Student: The target is a DUF4426 domain-containing protein from Sphingobacterium, or possibly one domain of it: MLFLGGGFVKAQSADSLLVVDDIQFDVKEFHVDEPKHELVINLFAISYSKNPREYKMNTFSTQVLDQKKQSHFFSTIQMGNVLVKFEDKQNYLHYLLEEDKPVDIQVVIKDWKKTDKPVMIKLVFESSTEEGEFLEVPISLKK

The starting design is a 68-residue minibinder: MNLKELQEAFDDIAEKTGKKIKILALDPEKEGDKPYFKLLVEIDGDRVEVRVWEEDDEEKLREKLGLN

In silico complex, binder last:
Amino acid sequence: MLFLGGGFVKAQSADSLLVVDDIQFDVKEFHVDEPKHELVINLFAISYSKNPREYKMNTFSTQVLDQKKQSHFFSTIQMGNVLVKFEDKQNYLHYLLEEDKPVDIQVVIKDWKKTDKPVMIKLVFESSTEEGEFLEVPISLKK
Amino acid sequence: MNLKELQEAFDDIAEKTGKKIKILALDPEKEGDKPYFKLLVEIDGDRVEVRVWEEDDEEKLREKLGLN
């Protein structure tokens, strides 16, 4: 299969840019805040869409997977000045992305057990081209 | 205000007032056929719920938030 071993696919892997629906997602870093027993994941999103486009995150479907293949809900997700808290039961985070403007995303999971290791964060958001269609962006968490 | 204007307005209000403002919920909703944003906003730890209509401007938003 040429496209499986093609240079184009390997070049994209070497650049490590994850682009879905014209949005680049990058994990900047993650760590466990040991005094607070919290996992903190810092990411950013950059839209390459020519016009401003709405980002509608499905918050409850956006989850962190640990080494035991257990999924964890967020405690808070912050995107710019928008802060969604799990206890407020908001299914969606709405944010307008402008072309080439990076926006920070912080995911915090409280009561993170010392023995757990996060291995992947799955971001879930609505497609720009088809209402009601949600796209999944799995991002490996590796130090 | 549309979503872009709303985001810019909150940035401007936070800068000008020096208050810590967080949008805890933003829900596009309708009253009849007239759309608005239902917002839950935290200002220095206090919560206020407001409706923001297309015709509202930043001054009106500040008034609704209690930030004269």
């Amino acid at each position: 299969m040429l496209f499986l071993g093609g240079g184009f696919v390997k070049a994209q892997s070497a650049d490590s840019l994850l682009v879905v629906d014209d949005i680049q997602f990058d994990v900047k870093e993650f760590h466990v805040d040991e005094p607070k027993h919290e996992l903190v994941i810092n990411l950013f999103a950059i839209s390459y869409s020519k016009n401003p486009r709405e980002y509608k995150m499905n918050t409850f479907s956006t989850q962190v997977l640990d080494q035991k293949k257990q999924s964890h809900f967020f405690s808070t997700i912050q995107m710019g000045n928008v802060l969604v808290k799990f206890e407020d039961k908001q299914n969606y985070l709405h944010y307008l992305l402008e072309e080439d403007k990076p926006v920070d995303i912080q995911v915090v999971i409280k009561d993170w057990k010392k023995t757990d290791k996060p291995v992947m964060i799955k971001l879930v958001f609505e497609s720009s081209t088809e209402e009601g269609e949600f796209l999944e962006v799995p991002i490996s968490l590796k130090k | 205000m549309n979503l872009k204007e709303l985001q810019e307005a909150f940035d401007d209000i936070a800068e000008k007032t020096g208050k810590k403002i967080k949008i805890l919920a933003l829900d596009p909703e309708k009253e009849g056929d007239k759309p608005y944003f239902k917002l839950l906003v935290e200002i220095d730890g206090d919560r206020v719920e407001v409706r923001v209509w297309e015709e509202d401007d930043e001054e009106k938003l500040r008034e609704k938030l209690g930030l004269n």

What does the site look like?

Tutor: It is mostly strand, with target residues Glu54, Gln78, Val82 through Lys85, Tyr92 and His94 through Leu96. Target loops add Asn81, Gln90 and Glu98, and a helix adds Asp88. All the structures and outcomes we discuss come from computation, and none from measurement. The starting binder, which has no reliable placement on the target, is our first working design.

Student: What happens with p.Pro28His and p.Glu42Tyr?

Tutor: Pro28 lies in the binder's first strand and Glu42 in its second, neither with assignable contacts. This design is inferior by the score, so both edits are dropped. Its placement is also uncertain, leaving no contacts to explain the result.

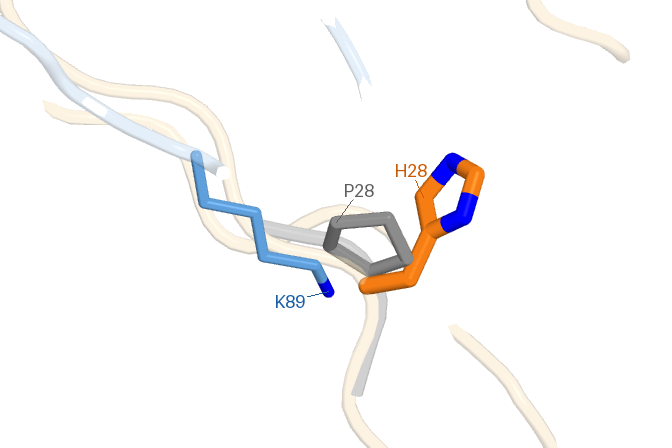
The p.Pro28His edit near target Lys89, with the old binder laid onto the new pose, the old side chain gray, the new one orange and the target blue. Each close-up shows one of several predicted models, with close polar atoms joined by dashes; the discussion ignores those that don't recur across predictions.

Student: And p.Lys22Glu with p.Arg47Trp?

Tutor: These replace positive residues in the binder's first and third strands, again without known partners. The pair is computed to be unfavorable, and we keep the starting sequence. No dependable pose emerges, so the cause stays open.

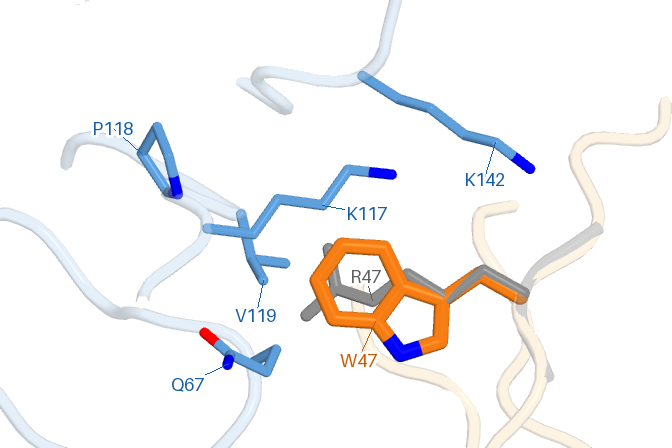
The p.Arg47Trp edit with target Gln67, Lys117, Pro118, Val119 and Lys142, the old binder laid onto the new pose.

Student: What about p.Pro28Arg alone?

Tutor: Binder Pro28 still has no defined contact. The modelled interface improves greatly, making this the working design. The binder now has a clear pose, with its Arg28 forming a salt bridge to target Glu54. That may help, but losing proline could matter more, since proline lacks a backbone NH and often distorts strands. The earlier histidine came with a second edit, so it does not test that idea cleanly.

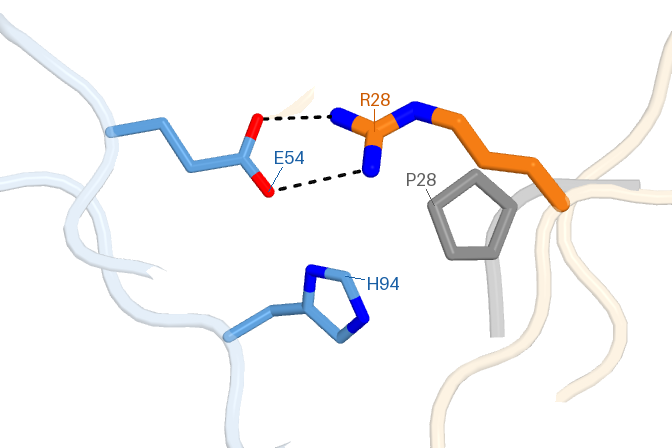
The p.Pro28Arg edit beside target Glu54 and His94.

Student: How does p.Leu3Arg fare?

Tutor: Leu3, in the binder's first helix, rests against target Glu54 and Leu96. The edit is predicted to destabilize the complex severely and is discarded. The pose becomes uncertain. Although arginine could in principle pair with the glutamate, this spot probably needs leucine's compact hydrophobic shape.

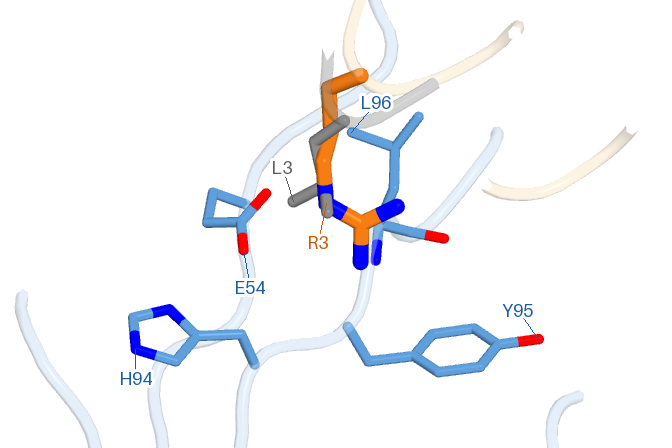
The p.Leu3Arg edit with target Glu54, His94, Tyr95 and Leu96.

Student: Suppose the edits are p.Leu3Tyr and p.Gln7Ile?

Tutor: Binder Leu3 has those same partners. One helical turn along, Gln7 lies against target Tyr95 and Leu96 and hydrogen-bonds to the latter's backbone. The design is far inferior by the score, and neither edit stays. It cannot be placed reliably. Tyrosine may be too bulky, and isoleucine's side chain cannot make that hydrogen bond, but their effects are not separable here.

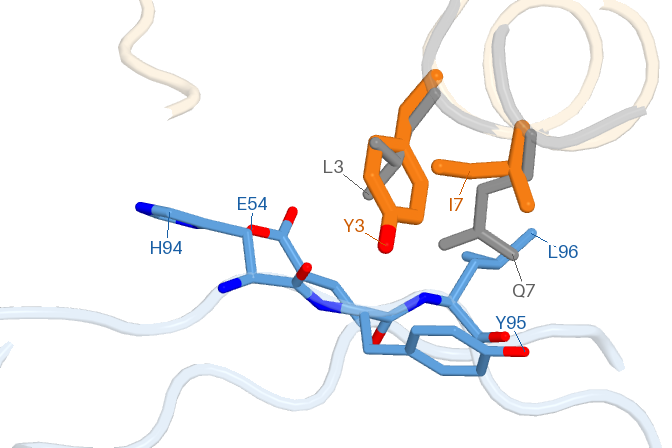
The p.Leu3Tyr and p.Gln7Ile edits laid onto the earlier pose, near target Glu54, His94, Tyr95 and Leu96.

Student: What does p.Arg47Ala do?

Tutor: Binder Arg47 forms a salt bridge with target Asp88, while sitting near the like charge of target Lys85. Shortening it is expected to reduce affinity sharply, so arginine remains. The alanine design has no trustworthy pose, which suggests that the bridge is worth more than the nearby repulsion costs.

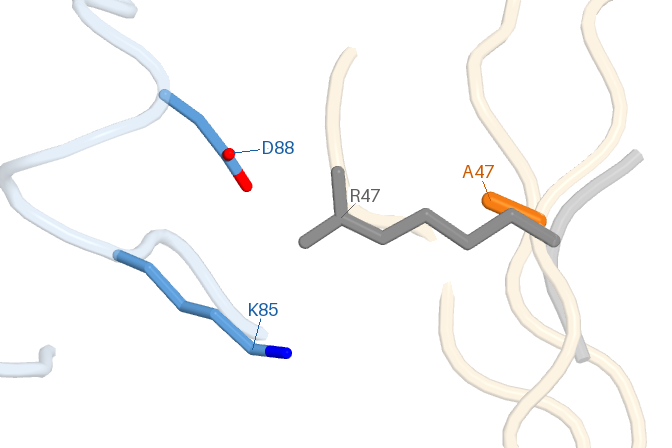
The p.Arg47Ala edit beside target Lys85 and Asp88.

Student: And p.Lys22Tyr together with p.Arg28Ala?

Tutor: Binder Lys22 leans on target Leu83, and binder Arg28 bridges to target Glu54. The pair is computed to be favorable and enters the working design. Tyr22 keeps the leucine contact, Ala28 has no steady partner, and binder Phe10 now meets target Asn81. An aromatic ring may cover leucine better than lysine does, though neither edit can take sole credit. The bridge to target Glu54 appears dispensable.

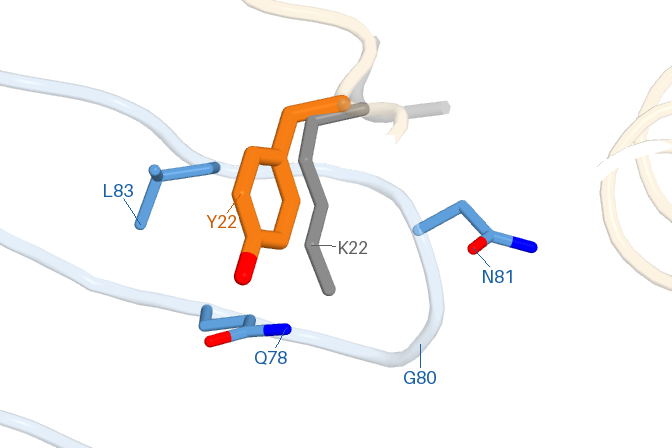
The p.Lys22Tyr edit among target Gln78, Gly80, Asn81 and Leu83.

Student: What comes of p.Phe10Leu and p.Ile23Tyr?

Tutor: Phe10, in the binder's first helix, touches target Asn81. Ile23, in its first strand, sits against target Val82 and makes backbone-to-backbone hydrogen bonds with target Asn81 and Leu83. The modelled interface deteriorates badly, and both edits are rejected. No clear pose survives. A large ring might disturb the strand pairing, although losing phenylalanine could also contribute.

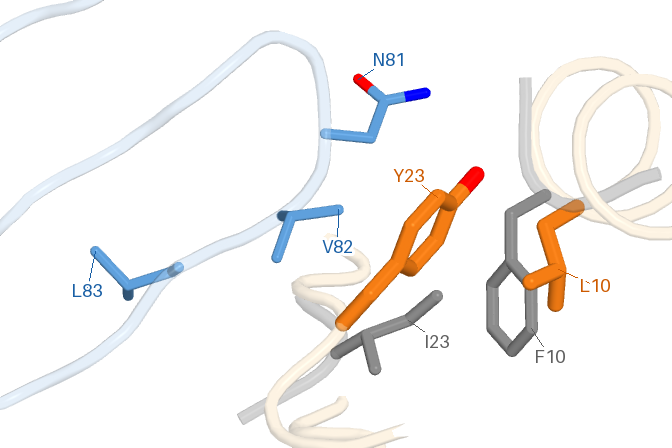
The p.Ile23Tyr and p.Phe10Leu edits with target Asn81, Val82 and Leu83.

Student: What if p.Ile23Tyr comes with p.Leu24Phe?

Tutor: Binder Ile23 pairs with the target strand as before, and its neighbor Leu24 contacts target Leu83. This combination is computed to be strongly unfavorable and is set aside. Yet Tyr23 keeps the backbone bonds and touches target Asn81 and Val82, while Phe24 reaches target Leu83 and Asp88. Binder Tyr22 gains target Gln78, and binder Ala25 loses target Gln90. The rings may shift the strand, but the contacts do not explain so large a drop.

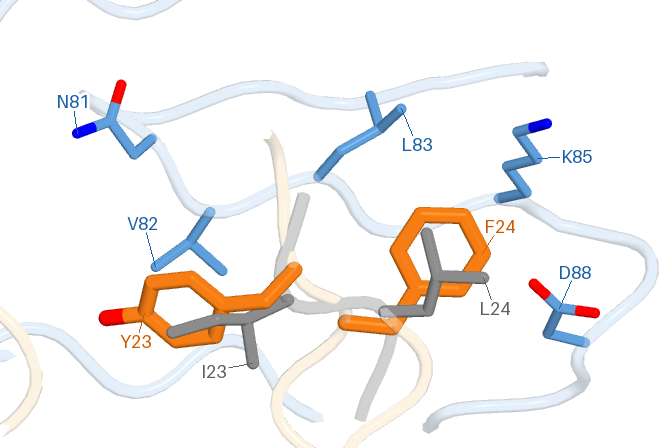
The p.Ile23Tyr and p.Leu24Phe edits near target Asn81, Val82, Leu83, Lys85 and Asp88.

Student: How about p.Leu24Val with p.Arg47Met?

Tutor: Binder Leu24 touches target Leu83, and binder Arg47 pairs with target Asp88. The edits are predicted to destabilize the complex greatly, so neither is kept. Val24 contacts the aspartate instead of the leucine, Met47 finds no lasting partner, and binder Phe10 leaves target Asn81. Losing the salt bridge is a plausible cause, as with alanine, and poorer hydrophobic packing may add to it.

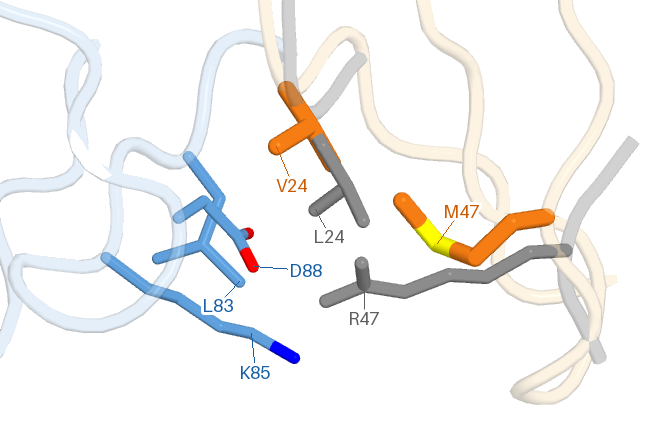
The p.Leu24Val and p.Arg47Met edits with target Leu83, Lys85 and Asp88.

Student: What does p.Ile23Phe do by itself?

Tutor: It replaces the binder isoleucine that lies on target Val82 amid the backbone pairing. The design is far inferior by the score, and isoleucine stays. The binder's placement is now unresolved. Because this edit is isolated, it gives the clearest reason to infer that a branched aliphatic side chain fits here better than an aromatic one, though both are hydrophobic.

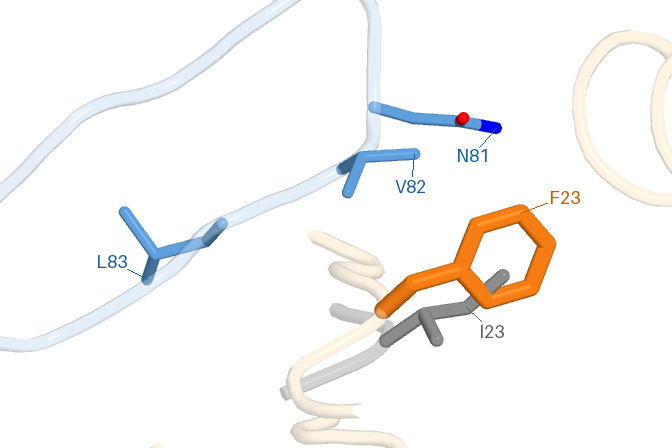
The p.Ile23Phe edit beside target Asn81, Val82 and Leu83.

Student: And p.Ile23Trp plus p.Leu26Tyr?

Tutor: Binder Ile23 has its usual contacts, while Leu26, further along the strand, only grazes target His94. The pair is expected to reduce affinity substantially and is dropped. Trp23 retains the backbone bonds and touches target Asn81 and Val82. Tyr26 hydrogen-bonds to target Glu54 and lies against the histidine. Again binder Tyr22 gains target Gln78 as binder Ala25 loses target Gln90. Bulk at binder position 23 may outweigh the added contacts.

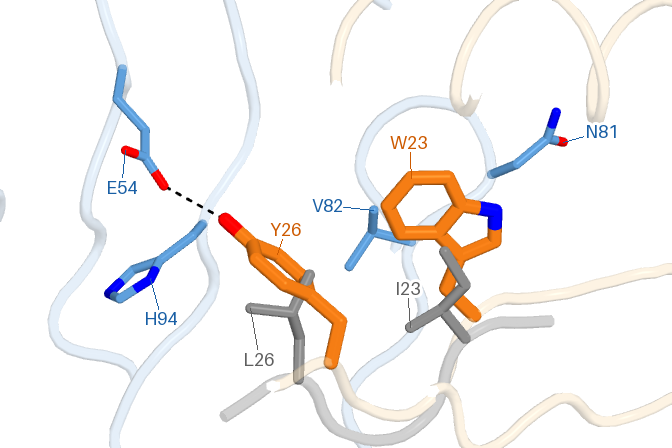
The p.Ile23Trp and p.Leu26Tyr edits with target Glu54, Asn81, Val82 and His94.

Student: What happens with p.Leu26Glu and p.Arg62Met?

Tutor: Binder Leu26 just brushes target His94, and Arg62, in the binder's second helix, has no stable target contact. These edits are predicted to stabilize the complex, and both join the working design. Glu26 hydrogen-bonds to target His94 and, through its backbone, to target Tyr92. Met62 has no steady partner. Binder Asp27 gains a hydrogen bond to target Tyr92, the backbone of binder Leu24 gains one to target Gln90, and binder Tyr22 reaches target Gln78. Binder Phe10 and Ala25 lose their packing against target Asn81 and Gln90, respectively. The new polar network is the likely benefit, though a contribution from methionine cannot be excluded.

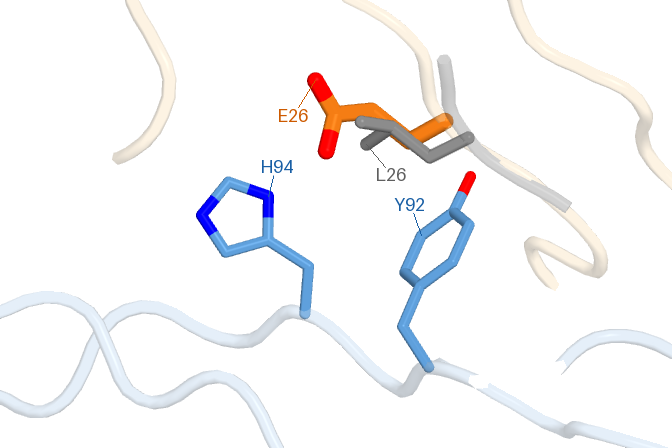
The p.Leu26Glu edit beside target Tyr92 and His94.

Student: How do p.Ile23Tyr and p.Ala25Asn fare on that background?

Tutor: Binder Ile23 still pairs with the target strand, and binder Ala25 lightly touches target Gln90 and Tyr92. The modelled interface deteriorates sharply, leaving the working design unchanged. Tyr23 keeps the pairing and contacts target Asn81 and Val82, while Asn25 merely skims target Gln90, Tyr92 and His94. Binder Leu24 loses target Leu83 and trades its hydrogen bond to target Gln90 for packing. Binder Glu26 loses its bond to target His94. Either larger side chain might be nudging the strand out of place.

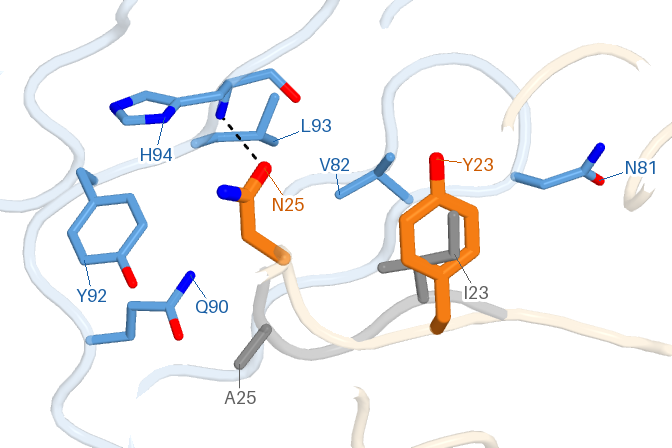
The p.Ile23Tyr and p.Ala25Asn edits among target Asn81, Val82, Gln90, Tyr92 and His94.

Student: What about p.Gln7Thr with p.Arg47Ala?

Tutor: Binder Gln7 retains its contacts with target Tyr95 and Leu96, and its backbone hydrogen-bonds to target Asn81. Binder Arg47 still bridges to target Asp88. The pair is computed to be highly unfavorable and is not retained. No credible pose remains. The alanine edit was damaging alone and may suffice as the cause, though threonine may also be too short to reach the target backbone.

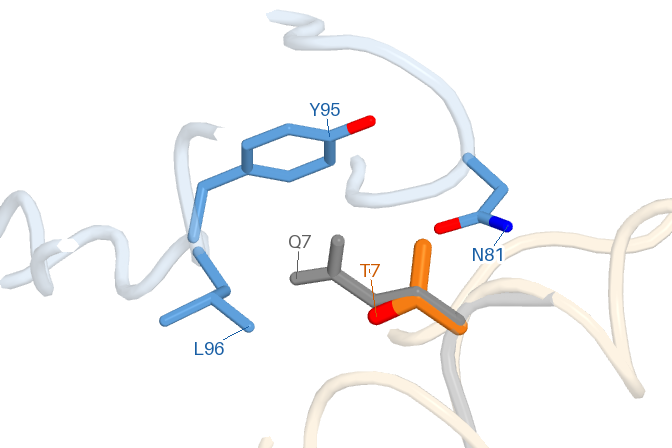
The p.Gln7Thr edit laid onto the earlier pose, near target Asn81, Tyr95 and Leu96.

Student: And p.Ala28Arg?

Tutor: Binder Ala28 has no consistent target contact. The design is about equal by the score, so alanine stays. Arg28 restores the salt bridge to target Glu54 without evident gain, supporting the inference that the earlier improvement here came mainly from removing proline.

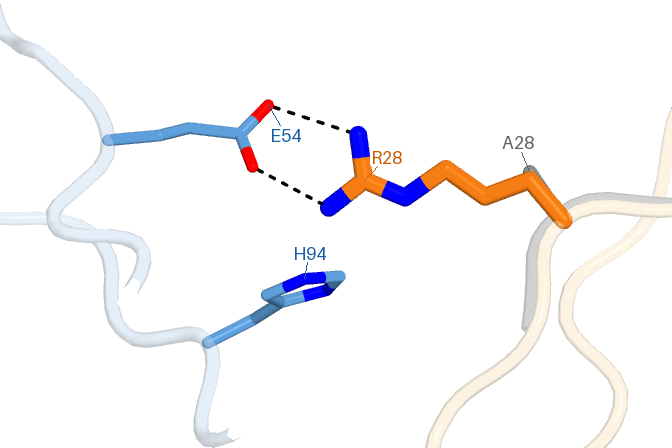
The p.Ala28Arg edit beside target Glu54 and His94.

Student: Which design is best overall?

Tutor: The one carrying p.Lys22Tyr, p.Leu26Glu, p.Pro28Ala and p.Arg62Met. It is far superior to the start by the score, and its interface is confidently predicted: MNLKELQEAFDDIAEKTGKKIYILAEDAEKEGDKPYFKLLVEIDGDRVEVRVWEEDDEEKLMEKLGLN

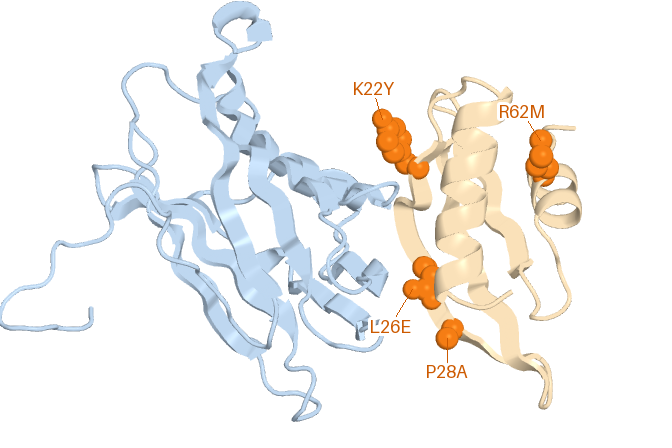
The final complex, with the target pale blue, the binder pale orange and side chains that differ from the start as orange spheres.

Student: So what does this target want from a binder?

Tutor: The predictions favor a binder strand whose backbone pairs with target Asn81 and Leu83. Along that binder strand, they favor branched, aliphatic Ile23 against target Val82, with Tyr22 and Leu24 covering target Leu83. Polar Glu26 and Asp27 then hydrogen-bond to target His94 and Tyr92, and position 28 accepts alanine or arginine.

On the binder's first helix, they favor compact, hydrophobic Leu3 against target Leu96, and Gln7 with an amide that reaches the target backbone. On its third strand, they favor positive Arg47 facing target Asp88. Binder Lys4 and Glu42 also form modelled salt bridges with target Glu98 and Lys85, though no edit isolates their worth.

The predictions argue against proline at binder position 28, aromatic rings at 23, arginine and perhaps tyrosine at 3, and loss of the charge at 47. They also caution against adding bulk just to gain contacts, since fit along the paired strand seems to matter more.